The target, a plasmid stabilization system protein from Alphaproteobacteria: MTPKAVIFTPEALQDISDIYDWISSQGGAAIAASYLTRLESYCLCFDLLPERGSLRHDLRKGLRVTSFERRITLTSVVTQTEVIFVRLFRRGRDWEALVRTETD

The starting binder, a nanobody numbered sequentially along its chain: EVQLVESGGGLVQPGGSLRLSCAASGRTFRYYTQGWYRQAPGKGRELVAGIKLLSGGTGYADSVKGRFTISRDNAKNTLYLQMNSLRPEDTAVYYCAFSNTLTFHDPGTESAYWGQGTLVTVSS

Predicted structure:
């Protein structure tokens, strides 16, 4: 079985930057950096286990939703060769409403 | 428009040093996997050194460990490669690439922005 490439959309990368800034403002740069290191390891595991989480076709065809450390909701889609993280939302955001707005 | 522009290549004697720069414009690349790759004549493109997208951790090809150092300046949106103790086998066109993938492997043309390359020749 060939591992899928793990990819982030430009919007997901901006989401990561926002999450880093939020964590850093609450607990400092070291805590934020440690969190991103653990998030990296989590996201990399999707290369061989790409179909994690709940499938939410009602929000977007093929969209999957997972959470990490109960702090971040991750949305993704899976292709033949890739796992694409579409958005990441910190806890406390109404991510479902935001996804519905972006979808239409 | 996104552009990556490499500079710092040239002709150097064995044992010499060069510092490559990759200046990025058109967007901020703070949370991108950033890497230097090289391609010698008749060979495939290979990873030289990279900085991981989320952790910022660095990785190096075995052939350059201890001799090359990758670094970045996020304020200048610039990636660097310090190359010391250069050898003739380091002769290649060096490319920088910024990608949205988690790994340093060749990210391909669809997942990455690439520079046009800078030639490094190590010869006496």

The site spans a target strand (Val6 to Phe8) and two helical stretches (Pro10 to Asp21 and Leu36 to Leu44). The binder's CDR3 loop runs along the strand, while CDR1 and CDR2 face the helices. Every structure and binding outcome here is computed, and none is measured. Each mutant is built on the current lead, initially the starting binder.

Tyr31Asn replaces a CDR1 ring that rests on target Ile16, Ser17 and Leu36. In the prediction, it appears to compromise binding. The mutant has no reliable placement, perhaps because a small amide covers this mostly nonpolar patch poorly.

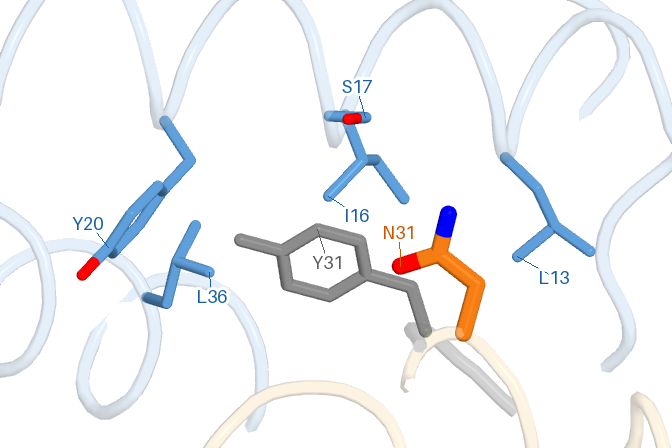
Tyr31Asn near target Ile16, Ser17 and Leu36, with the old side chain gray, the new one orange and target residues blue. Only one of the repeated predictions is pictured each time, with dashes for its possible hydrogen bonds; some don't hold up in repeat predictions, and the text doesn't count them.

Ser55Ile changes a CDR2 serine that touches target Thr37 and hydrogen-bonds to Glu40 through both backbone and side chain. The binder is predicted to hold on far more loosely than the current lead. Its position becomes uncertain. Isoleucine lacks the hydroxyl and may be too bulky here.

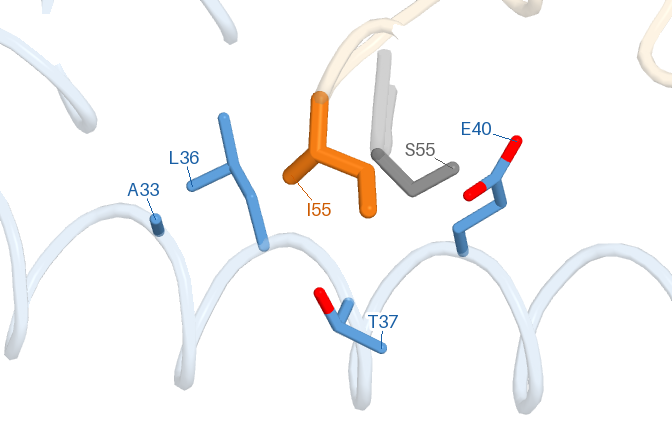
Ser55Ile with target Thr37 and Glu40.

Arg30Tyr alters a CDR1 residue that only grazes target Tyr20. Predicted affinity falls sharply, and no dependable complex emerges. So faint a contact does not explain the loss, though the positive charge may matter with target Asp21 nearby.

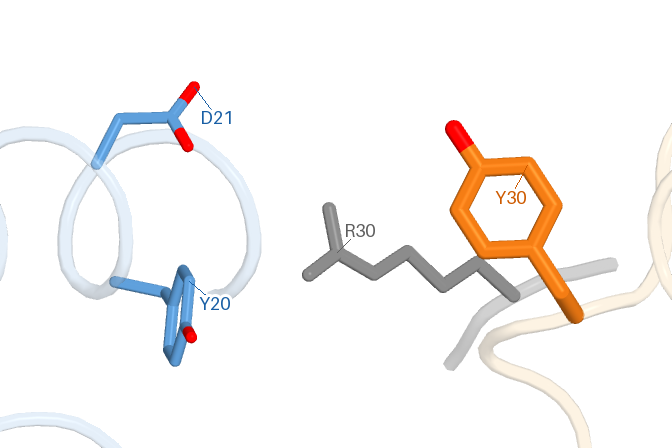
Arg30Tyr with target Tyr20 and Asp21.

Ser55Asn puts an amide in place of the serine against target Thr37 and Glu40. It leaves the modelled hold much looser, with the binding arrangement unresolved. Polar and nonpolar replacements both fare badly, suggesting that serine's small size or hydrogen-bond geometry matters.

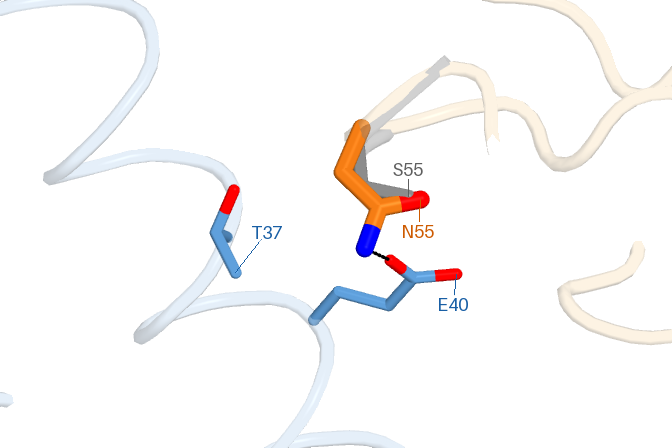
Ser55Asn with target Thr37 and Glu40.

Leu102Arg replaces a CDR3 leucine that nestles among target Val6, Phe8, Cys43 and Leu44 and shares a backbone hydrogen bond with Val6. Computed binding suffers severely. The mutant finds no convincing fit, probably because burying a charge among hydrophobic residues is costly.

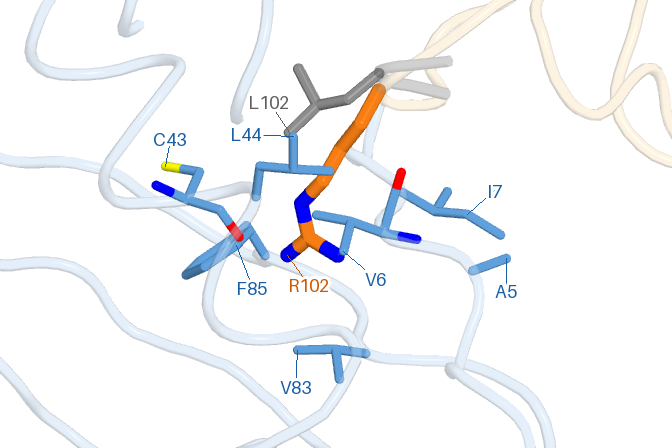
Leu102Arg, laid onto the earlier design's pose, with target Val6, Cys43 and Leu44.

Leu102Ser shortens the side chain in that same target pocket. The predicted grip is far weaker than the current lead's, and the placement is unreliable. Serine adds no charge, but it likely leaves the pocket unfilled.

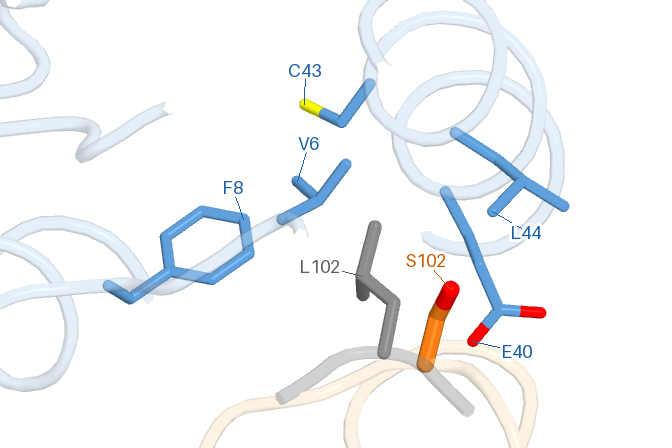
Leu102Ser, laid onto the earlier design's pose, with target Val6, Phe8, Cys43 and Leu44.

Tyr32Arg swaps out a CDR1 ring lying against target Leu13. Modelled affinity drops steeply, leaving no contacts that can be trusted. A flexible, charged side chain is plausibly a poor substitute for a flat surface against leucine.

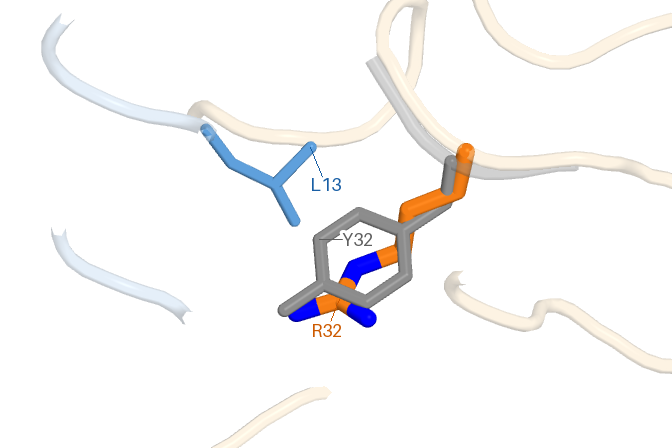
Tyr32Arg with target Leu13.

Leu54Phe enlarges a CDR2 residue that contacts target Ile16, Leu39 and Glu40. It leaves the predicted hold looser and the binder's orientation in doubt. Both side chains are hydrophobic, so shape is the likely problem: a rigid ring may not fit between the helices.

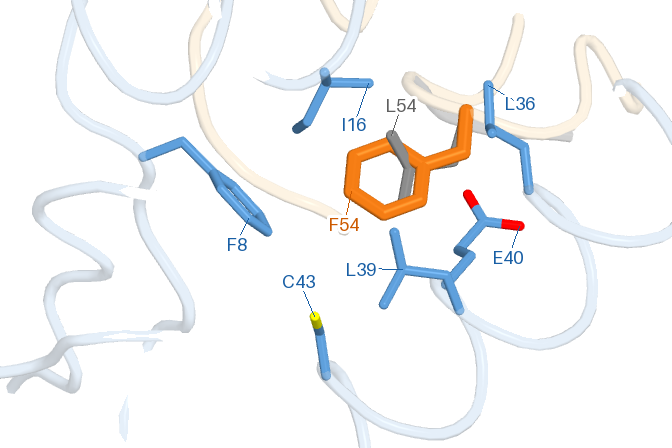
Leu54Phe with target Ile16, Leu39 and Glu40.

Leu102Asn puts an amide where leucine meets target Val6, Phe8, Cys43 and Leu44. It appears to damage predicted binding badly, and no clear arrangement emerges. Asparagine resembles leucine in outline, so the pocket probably needs nonpolar character as well as shape.

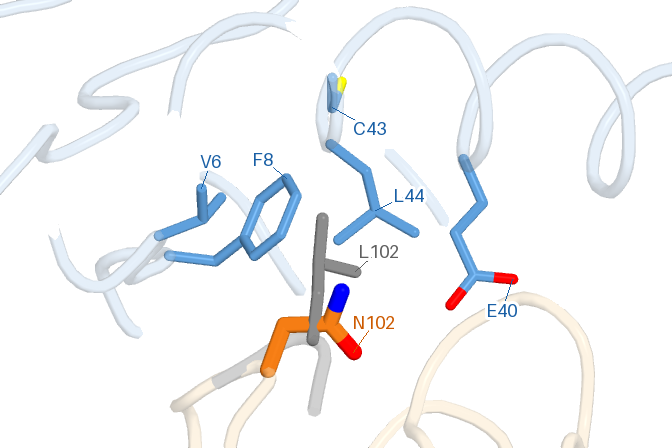
Leu102Asn with target Val6, Phe8, Cys43 and Leu44.

Leu53Phe introduces a ring where a CDR2 leucine touches target Leu13. The binder is expected to hold on more loosely than the current lead. The model cannot place it with confidence, and the added bulk may crowd this spot.

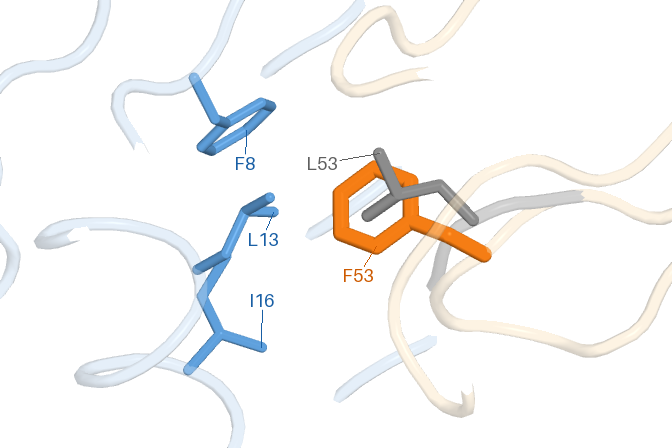
Leu53Phe with target Phe8, Leu13 and Ile16.

Tyr31Phe removes the hydroxyl from the ring on target Ile16, Ser17 and Leu36. Predicted affinity rises greatly, and this mutant becomes the current lead. Phenylalanine keeps those contacts and adds target Tyr20. The ring may settle better without a hydroxyl that must shed water or find a partner.

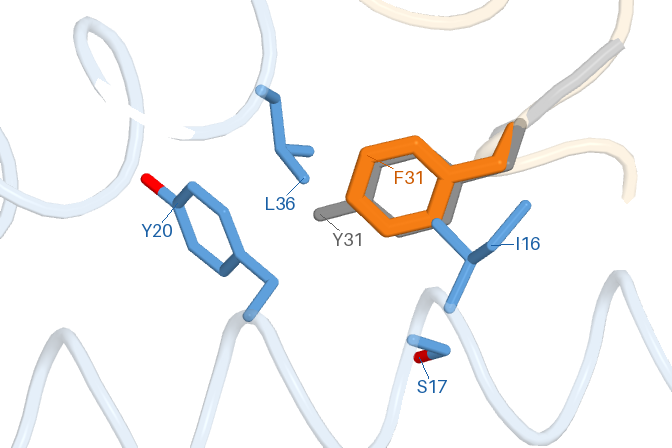
Tyr31Phe with target Ile16, Ser17, Tyr20 and Leu36.

Phe31Gln trades that ring, against target Ile16, Ser17, Tyr20 and Leu36, for a flexible amide. It leaves the computed hold far looser, without a trustworthy fit. Glutamine reaches farther than asparagine, but length apparently cannot replace a broad nonpolar face.

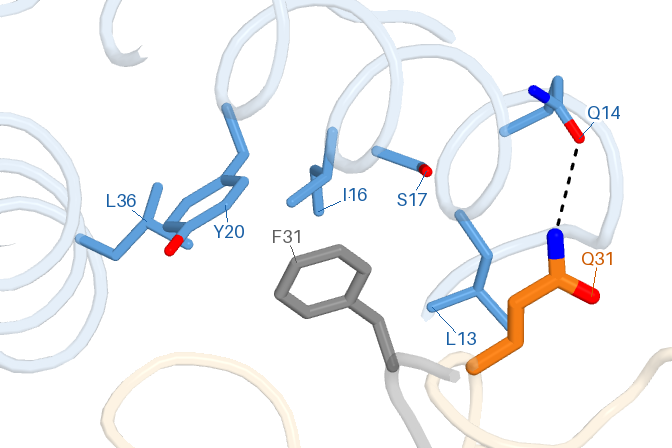
Phe31Gln with target Ile16, Ser17, Tyr20 and Leu36.

Phe31Thr substitutes a short, branched side chain for the ring on the same target patch. Modelled binding deteriorates sharply, and the binder's location is uncertain. Threonine probably covers too little surface, consistent with this position's preference for a ring.

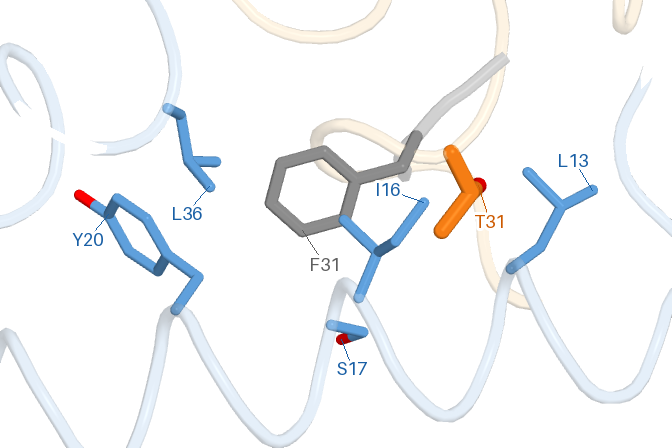
Phe31Thr with target Ile16, Ser17, Tyr20 and Leu36.

Leu102Thr changes the leucine surrounded by target Val6, Phe8, Cys43 and Leu44. The binder is predicted to hold on much more loosely than the current lead. Threonine keeps the backbone bond and touches Val6 and Phe8, but loses Cys43 and Leu44. Binder Leu54 gains contact with target Leu36 and a backbone bond to Glu40, evidently too little to compensate. Filling the pocket seems essential.

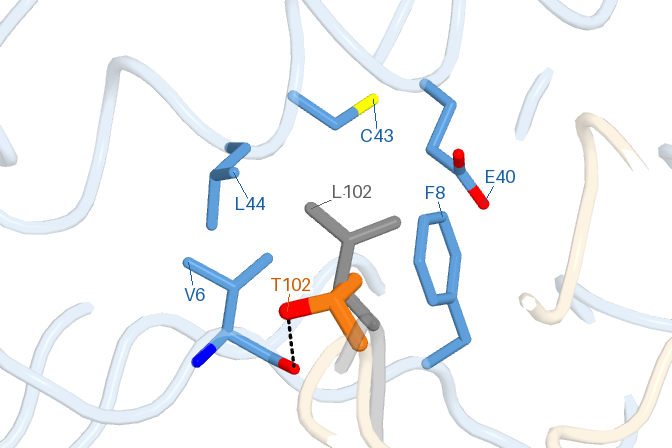
Leu102Thr with target Val6, Phe8, Cys43 and Leu44.

Asn100Arg lengthens a CDR3 residue whose backbone and side chain both hydrogen-bond to the backbone of target Phe8. Predicted affinity increases, and the change joins Phe31 in the current lead. Arginine preserves the bonds and lies against target Phe8, Pro10 and Leu13, while binder Leu54 picks up target Leu36. The gain probably comes from arginine's long hydrocarbon stem, which adds packing without sacrificing hydrogen bonding.

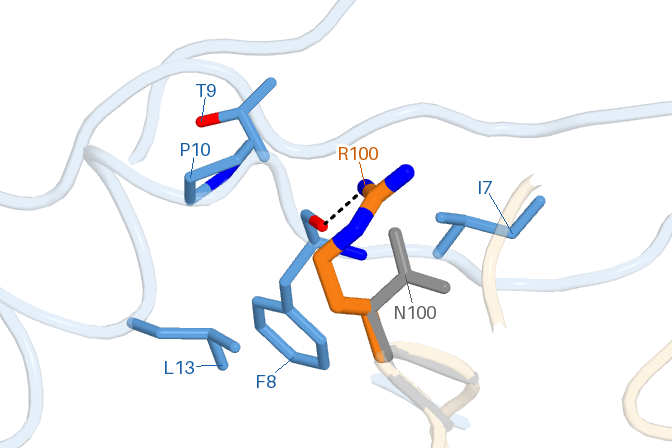
Asn100Arg with target Phe8, Pro10 and Leu13.

Leu53Trp replaces a leucine that now touches target Phe8 as well as Leu13. It leaves the modelled hold looser. Tryptophan makes no consistent contact, binder Phe31 loses target Leu36, and binder Leu54 loses target Ile16 and Leu39. As with phenylalanine here, bulk is the likely cause, in this case disturbing the neighbors' fit.

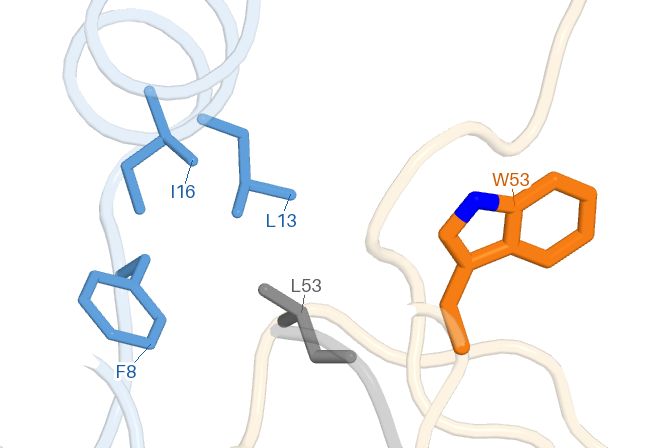
Leu53Trp with target Phe8, Leu13 and Ile16.

Ser111Asn alters a CDR3 residue that just brushes target Ile7. It appears neutral for predicted binding and is not kept. Asparagine makes fuller contact with Ile7, but a polar group at the interface's edge may contribute little.

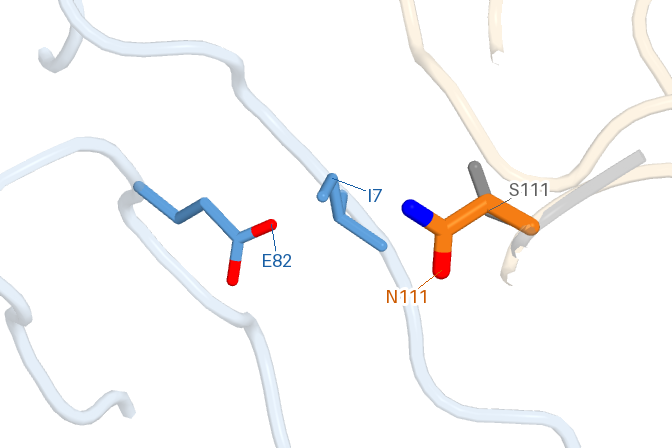
Ser111Asn with target Ile7 and Glu82.

Thr103Ser removes a methyl group from a CDR3 residue in faint contact with target Leu44. The binder is expected to hold on about as tightly as the current lead, which stays unchanged. Serine makes no lasting contact, while binder Leu54 gains a backbone bond to target Glu40 and binder Arg100 reaches target Ile7. The methyl seems dispensable.

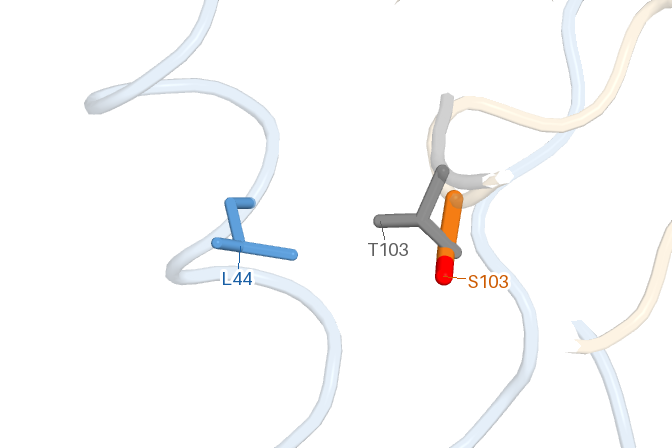
Thr103Ser with target Leu44.

The best design overall is Tyr31Phe/Asn100Arg, with a confidently modelled interface and far stronger predicted binding than the start: EVQLVESGGGLVQPGGSLRLSCAASGRTFRFYTQGWYRQAPGKGRELVAGIKLLSGGTGYADSVKGRFTISRDNAKNTLYLQMNSLRPEDTAVYYCAFSRTLTFHDPGTESAYWGQGTLVTVSS

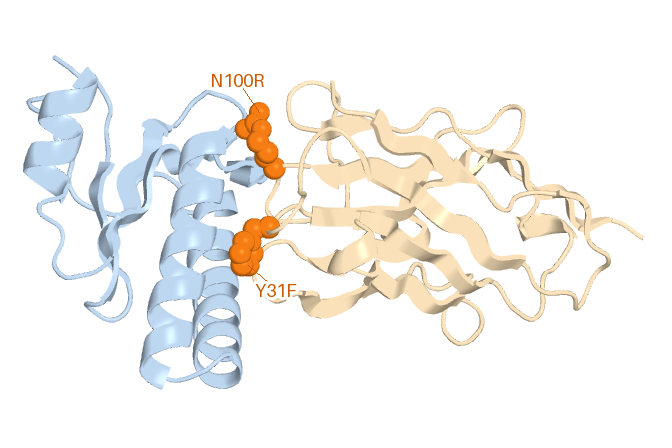
The final complex, target pale blue and binder pale orange, with the changed side chains Phe31 and Arg100 as orange spheres.

The predictions favor closely fitted hydrophobic side chains at the heart of this interface. Binder position 31 prefers phenylalanine against target Ile16, Ser17, Tyr20 and Leu36, and position 102 prefers leucine in the pocket of target Val6, Phe8, Cys43 and Leu44. Binder Tyr32 and Leu53 cover target Leu13, while binder Leu54 fits between the helices.

Polar contacts frame this core. Binder positions 100 and 102 pair with the target strand's backbone, and arginine at 100 adds packing. Binder Ser55 hydrogen-bonds to target Glu40. In the final model, binder Arg30 forms a salt bridge with target Asp21 and a hydrogen bond with Ser17, and binder Lys52, never varied, forms a salt bridge with target Glu40.

On the binder, the predictions argue against ringless polar residues at 31, polar or charged ones at 102, aromatic bulk at 53 and 54, anything larger than serine at 55, tyrosine at 30 and arginine at 32. Positions 103 and 111 tolerate the conservative changes tried, with no predicted gain.